The surface this nanobody covers on its target, a DUF427 domain-containing protein from Trichosporonaceae, is a strand near the N-terminus together with several neighboring loops. All structures and outcomes here are computed: predictions, not experiments, decide how each variant ranks.

Target: MLNKPGDIDIRPSKVHVQVYSQRGALLADSSSPVELDEFRCPTRYYLPRDDVKWDQLEKTDTVTKCPYKGTCDLYWAAKDDELAKPIAWEYADPLPAVDAIKGRVAFWNEQVKLLIDGVEWRKGNEQSHKGQK

Starting nanobody: EVQLVESGGGVVQPGGSLRLSCAASGFTISDYPLYWYRQAAGIERELIAAILPDGDIFYVDSVKGRFTISRDNSENTMYLQMNSLRAEDTGLYYCARLDVEKNEERVRIKLIWGQGTLVTVSS

Here is the predicted structure of the unmutated complex.
């Protein structure tokens, strides 16, 4: 799914993004996201590191390679998750084409409680969040 | 003018080998991420291999160990060596180059495609 062909679109945004663990801990709170769209993927919200609640996250050993974004070896899990599933990632040194996401943290929308301008994100309801200023 | 021209497709029996070529013009292949995609009937194009400017290489699991991506900078040509071919490898094979459009408000990534070369694996 993630490597399907298509356009990638990256843009700054002013929407208010709040991220909570499934057990209710605040993981991030930002009004300075970078939005990334990929073909048939939900919008990912790349947040400044300063807006992340690092005392609620723990590093994992997950490493992935994306042929468009580069190697990603910074993955985190919520500390309140006993299984320590990775739910967040950062590209510290992305490929030049996607430099706009460098040093920003994104969360899997499906693995967290994600609020966009106070509205909870739900799979299959992407259009309600894309045009908001 | 940026162009990509694939060649080397054909009909081969299961277990056989083919080498595909992607001849590039209008740009230097070592300066850009380059990709091989394939498209089976009724299915969207799928990425199968990539080679990055620094030489880093990516394969999807279904082709690892059987396919080898490479490039020859003196000929400005990328290759895909396909060994141990299977019926599910049948499809139209495309090479592609990454293209970036950037302005003050956004970054847009698109691919520049060749026309494709057909690979048929059948007994």
């Amino acid at each position: 799914m993630l490597n399907k062909p298509g356009d990638i679109d990256i843009r700054p945004s002013k929407v208010h993004v709040q991220v909570y663990s499934q057990r209710g801990a605040l993981l991030a709170d930002s009004s300075s996201p970078v939005e990334l769209d990929e073909f048939r993927c939900p919008t990912r919200y790349y947040l400044p590191r300063d807006d992340v609640k690092w005392d609620q996250l723990e590093k994992t050993d997950t490493v992935t390679k994306c042929p468009y974004k580069g190697t990603c070896d910074l993955y985190w899990a919520a500390k309140d998750d006993e299984l320590a599933k990775p739910i967040a990632w950062e590209y510290a040194d992305p490929l030049p084409a996607v430099d706009a996401i460098k040093g920003r943290v994104a969360f899997w929308n499906e693995q967290v409680k994600l609020l966009i301008d106070g509205v909870e994100w739900r799979k299959g309801n992407e259009q309600s969040h894309k045009g908001q200023k | 003018e940026v162009q990509l021209v694939e060649s080397g497709g054909g009909v081969v029996q299961p277990g056989g080998s083919l080498r595909l070529s992607c001849a590039a013009s209008g740009f230097t292949i070592s300066d850009y991420p380059l990709y091989w995609y394939r498209q089976a009937a009724g299915i969207e194009r799928e990425l199968i291999a990539a080679i990055l400017p620094d030489g880093d290489i990516f394969y999807v699991d279904s082709v690892k160990g059987r396919f080898t991506i490479s490039r020859d900078n003196s000929e400005n040509t990328m290759y895909l060596q396909m060994n141990s071919l299977r019926a599910e490898d049948t499809g139209l094979y495309y090479c592609a180059r990454l293209d970036v459009e950037k302005n003050e408000e956004r970054v847009r990534i698109k691919l520049i495609w060749g026309q494709g070369t057909l690979v048929t694996v059948s007994s």

Numbering is sequential along each chain, not by an antibody scheme, and residues are the binder's unless marked as the target's. Each variant is built on and compared with the baseline, the best design so far.

Tyrosine 35 to asparagine with valine 107 to alanine ranks worse. In CDR1, Tyr35 lies against target Pro67 and Tyr68 and hydrogen-bonds to the proline's backbone, whereas asparagine offers only a hydrogen bond to target Tyr68. Ala107 in CDR3 keeps the backbone pairing with target Ile10, so the missing ring is a plausible, unproven cause.

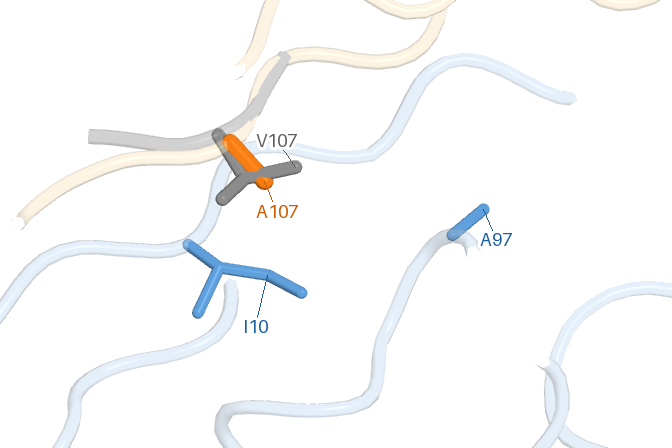
Valine 107 to alanine beside target Ile10 and Ala97, with the old side chain gray, the new one orange and target residues blue. These views use one predicted model apiece and draw its polar contacts as dashes; the discussion ignores those that don't recur across predictions.

Lysine 102 to arginine with glutamate 105 to aspartate is predicted to bind more tightly and becomes the baseline. Lys102 in CDR3 has no stable partner, but arginine, with its broad, charged guanidinium group, forms a salt bridge to target Asp99 and a hydrogen bond to the backbone of target Pro96. The shorter Asp105 settles against target Pro12. Either substitution could contribute.

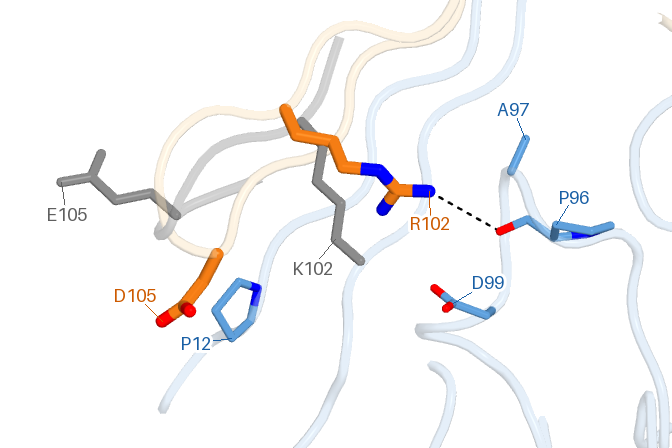
Lysine 102 to arginine and glutamate 105 to aspartate, with target Pro12, Pro96 and Asp99.

Aspartate 105 to leucine with valine 107 to threonine ranks about the same, so the baseline stays. Leucine only grazes target Pro12, while threonine preserves the bond to target Ile10, which runs through the backbone and needs no particular side chain.

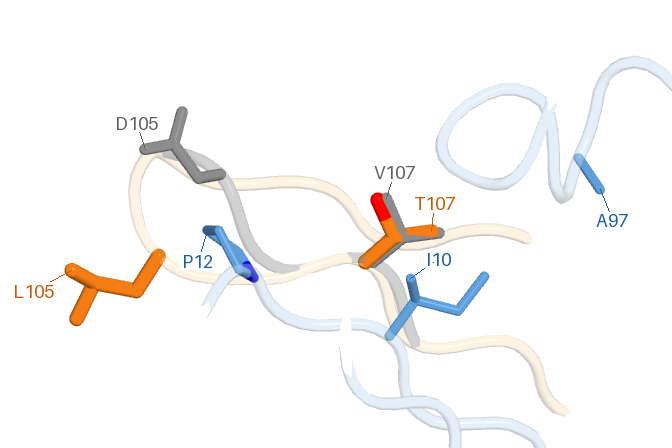
Aspartate 105 to leucine and valine 107 to threonine, with target Ile10 and Pro12.

Leucine 52 to glutamine plus valine 100 to leucine leaves predicted binding essentially unchanged. Gln52 in CDR2 stays against target Leu95 and adds a hydrogen bond to the backbone of target Pro67, and Leu100 still meets target Ala97. Arg102 loses both its interactions, which may offset the gain.

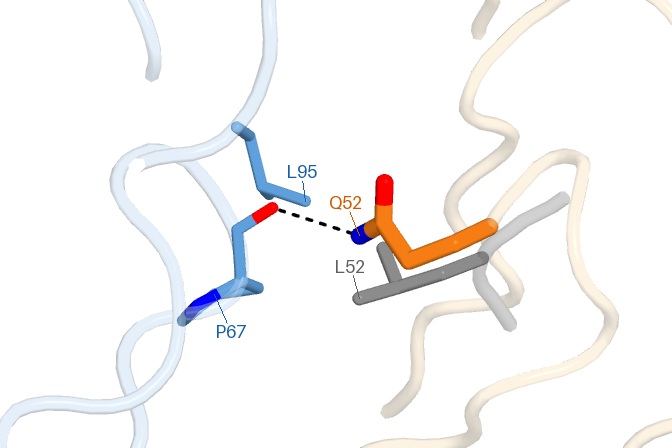
Leucine 52 to glutamine, with target Pro67 and Leu95.

Valine 100 to tyrosine with arginine 106 to histidine is expected to hurt. In CDR3, His106 still rests on target Arg11, but the salt bridge to target Asp9 becomes a hydrogen bond, as suits a mostly neutral side chain. Tyr100 adds bulk without finding a partner beyond target Ala97.

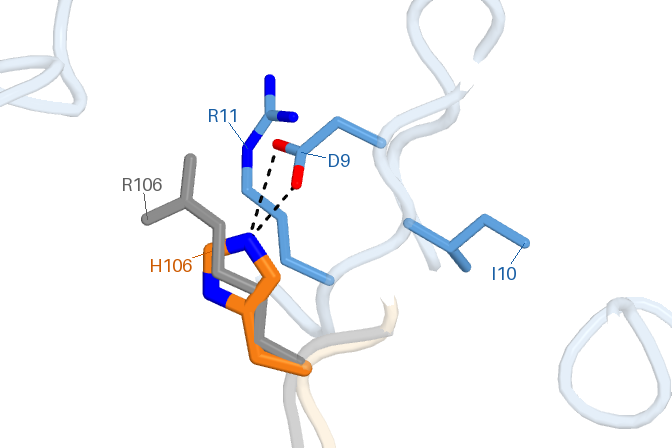
Arginine 106 to histidine, with target Asp9 and Arg11.

Tyrosine 35 to leucine with arginine 106 to tyrosine ranks far worse. Leu35 touches target Tyr68 but gives up both the packing and the hydrogen bond at target Pro67. Uncharged Tyr106 loses the salt bridge and hardly meets the strand. Weakening two separate patches may explain the size of the drop.

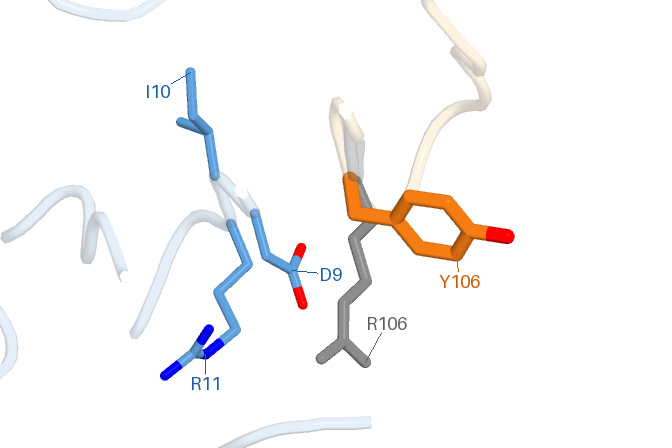
Arginine 106 to tyrosine, with target Asp9, Ile10 and Arg11.

Aspartate 56 to glutamate with leucine 98 to tyrosine comes out about level. Glu56 in CDR2 keeps the salt bridge to target Lys65 and hydrogen-bonds to target Thr71. Tyr98 in CDR3 packs against target Tyr68 and bonds to its backbone, where leucine made little contact. Arg102 loses its hydrogen bond, and the added contacts bring no net benefit.

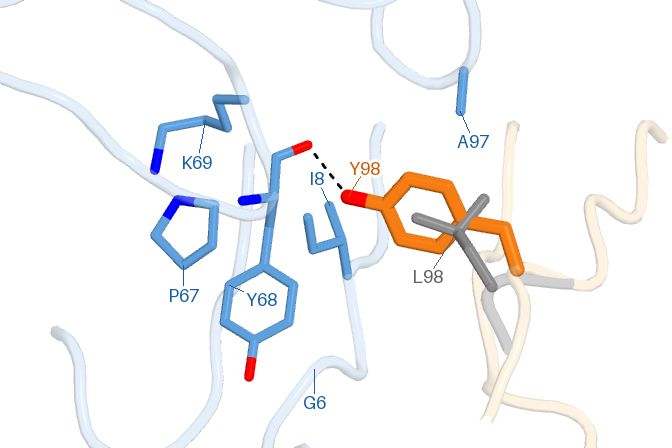
Leucine 98 to tyrosine, with target Pro67, Tyr68 and Ala97.

With arginine 106 to lysine and arginine 108 to lysine, the nanobody is predicted to bind more weakly. Lys106 keeps the charge but not the salt bridge to target Asp9, and Lys108 merely leans on that aspartate. Arginine's reach and shape may matter beyond its charge.

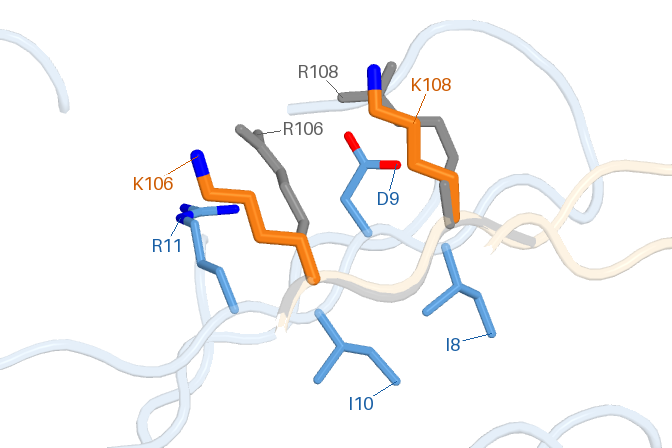
Arginines 106 and 108 to lysine, with target Ile8 through Arg11.

Tyrosine 35 to arginine with lysine 110 to arginine is expected to hurt badly. Arg110 in CDR3 gains salt bridges to target Asp7 and Asp9, but Arg35 loses the ring's hold on target Pro67 and Tyr68, and the nanobody shifts position. A flexible, charged side chain probably suits that ring-lined patch poorly.

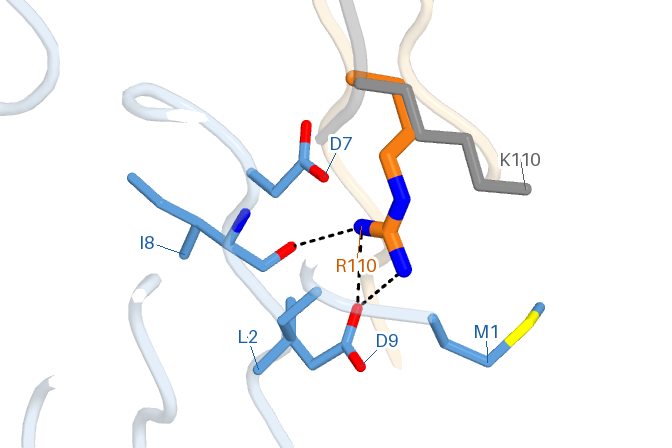
Lysine 110 to arginine, with target Asp7, Ile8 and Asp9.

Arginine 106 to tyrosine with leucine 111 to isoleucine ranks worse. Ile111 in CDR3 sits on target Gly6 as leucine does. The likelier cost is the lost salt bridge to target Asp9, along with contacts dropped by Arg102 and Asp105.

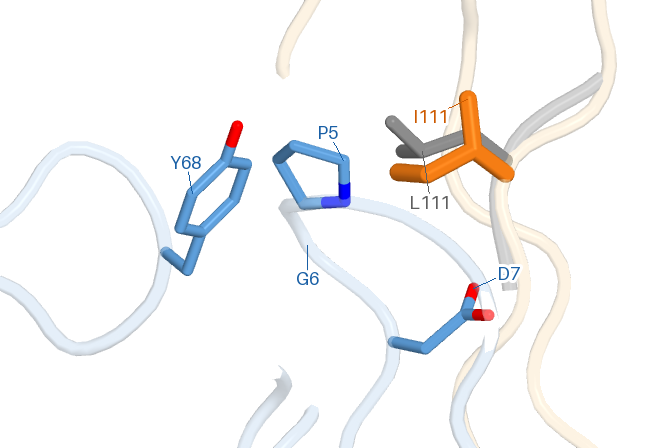
Leucine 111 to isoleucine, with target Pro5, Gly6 and Tyr68.

Arginine 106 to tyrosine with isoleucine 109 to leucine makes little predicted difference. The salt bridge disappears again, but Leu109 in CDR3 keeps its contacts with target Ile8 and Ala97 and also reaches target Val98. That extra hydrophobic packing may compensate.

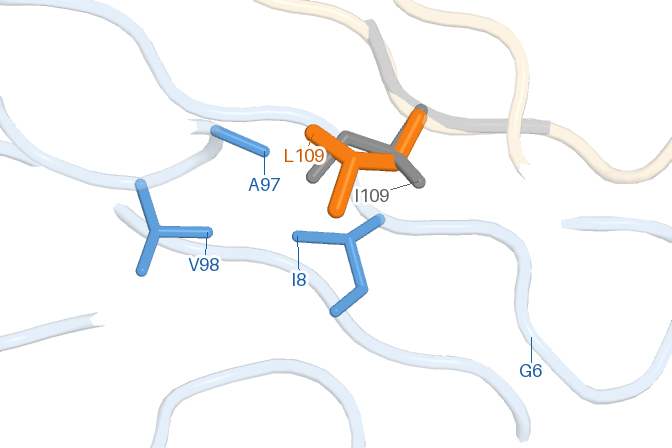
Isoleucine 109 to leucine, with target Ile8, Ala97 and Val98.

Aspartate 56 to glutamate with valine 100 to leucine is predicted to bind more weakly. Here Glu56 makes no salt bridge to target Lys65, Leu100 simply maintains contact with target Ala97, and Arg102 loses its hydrogen bond. Both substitutions appear in earlier neutral pairs, so their effects seem to depend on context.

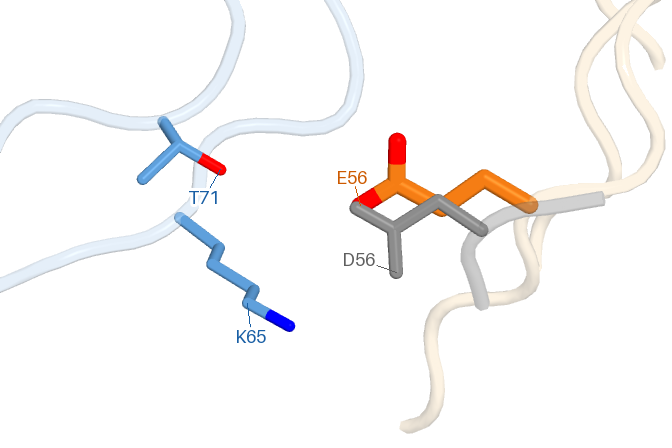
Aspartate 56 to glutamate, with target Lys65 and Thr71.

Valine 107 to leucine with arginine 108 to asparagine ranks far worse. The contacts do not explain it: Leu107 still pairs with target Ile10 and adds packing there, while position 108 remains marginal. Possibly the new pair holds an extended strand less readily.

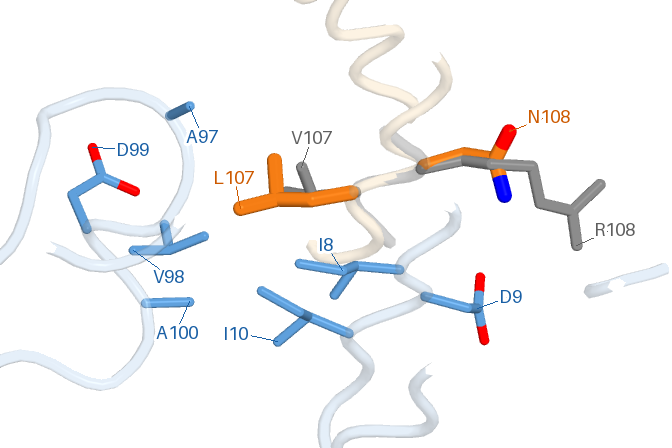
Valine 107 to leucine and arginine 108 to asparagine, with target Ile8, Asp9 and Ile10.

Leucine 52 to phenylalanine with leucine 98 to tyrosine is expected to hurt. Phe52 adds contact with target Pro67, and Tyr98 engages target Tyr68 and Ala97, while Leu111 leaves target Gly6. Crowding by the larger rings is conceivable, but the contacts give no clear cause.

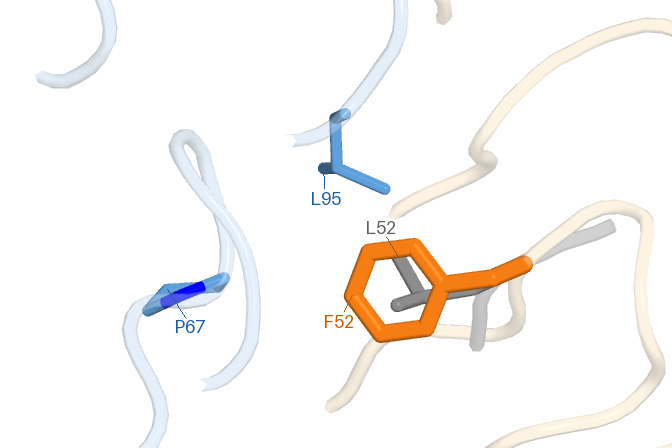
Leucine 52 to phenylalanine, with target Pro67 and Leu95.

Aspartate 56 to glutamate with leucine 98 to glutamine is expected to help, and both carry forward. The contacts offer no explanation: Glu56 gives up the salt bridge to target Lys65, and Gln98, like leucine, only brushes target Tyr68 and Ala97.

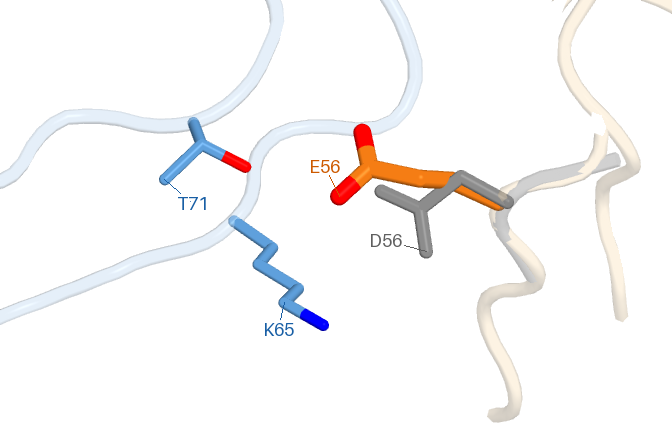
Aspartate 56 to glutamate, beside target Lys65 and Thr71.

Leucine 52 to phenylalanine with isoleucine 109 to glycine is predicted to bind far more weakly. Phe52 again reaches target Pro67. Gly109 keeps the backbone bond to target Ile8 but has no side chain to pack against that residue or target Ala97, which probably leaves a gap and loosens the strand.

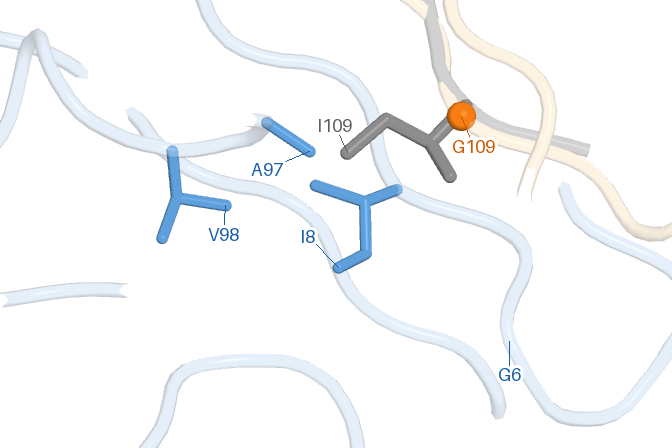
Isoleucine 109 to glycine, with target Ile8, Ala97 and Val98.

Isoleucine 57 to leucine with leucine 111 to asparagine ranks better and becomes the baseline. Position 57 in CDR2 has no lasting target contact either way. The smaller, polar Asn111 eases off target Gly6, and framework Trp113 comes to rest on target Lys4, so the benefit may be indirect.

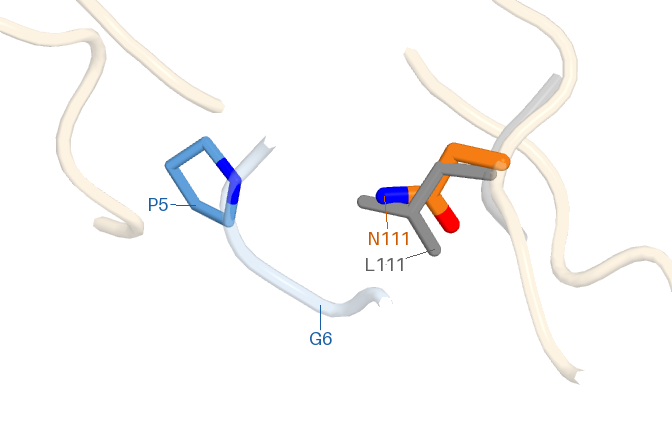
Leucine 111 to asparagine, with target Pro5 and Gly6.

That variant is the best overall. It carries Glu56, Leu57, Gln98, Arg102, Asp105 and Asn111, ranks far better than the start, and has a confidently predicted interface.

Final nanobody: EVQLVESGGGVVQPGGSLRLSCAASGFTISDYPLYWYRQAAGIERELIAAILPDGELFYVDSVKGRFTISRDNSENTMYLQMNSLRAEDTGLYYCARQDVERNEDRVRIKNIWGQGTLVTVSS

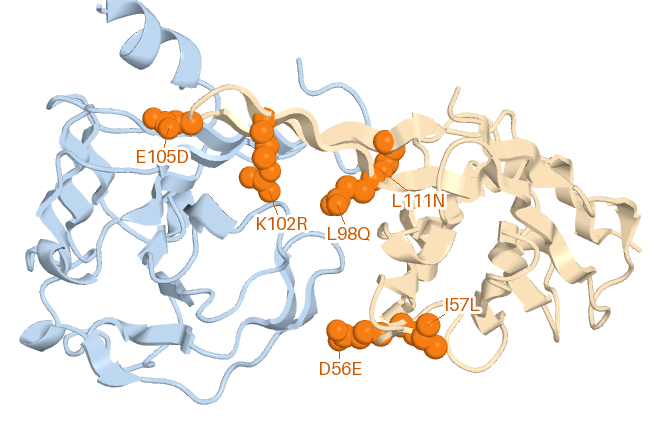
The final complex, with the target pale blue, the binder pale orange and side chains that differ from the start as orange spheres.

Against this target, the predictions favor a CDR3 whose backbone at 107 and 109 pairs with target Ile10 and Ile8. They favor valine or threonine at 107, and isoleucine or leucine at 109 to cover target Ile8 and Ala97. Arginines at 102 and 106 meet target Asp99 and Asp9, although tyrosine at 106 is tolerated alongside Leu109. Target Pro67 and Tyr68 are best served by Tyr35, supported by Tyr37, Leu47 and Phe58, while Leu52 covers target Leu95 and Glu44 pairs with target Arg40. Polar amides are acceptable at the lightly engaged positions 98 and 111.

The predictions disfavor variants that replace Tyr35 or Arg108, strip the side chain from 109, or put phenylalanine at 52, and extra contacts alone do not ensure a better rank. Because every variant pairs two substitutions, these preferences for single positions remain inferences.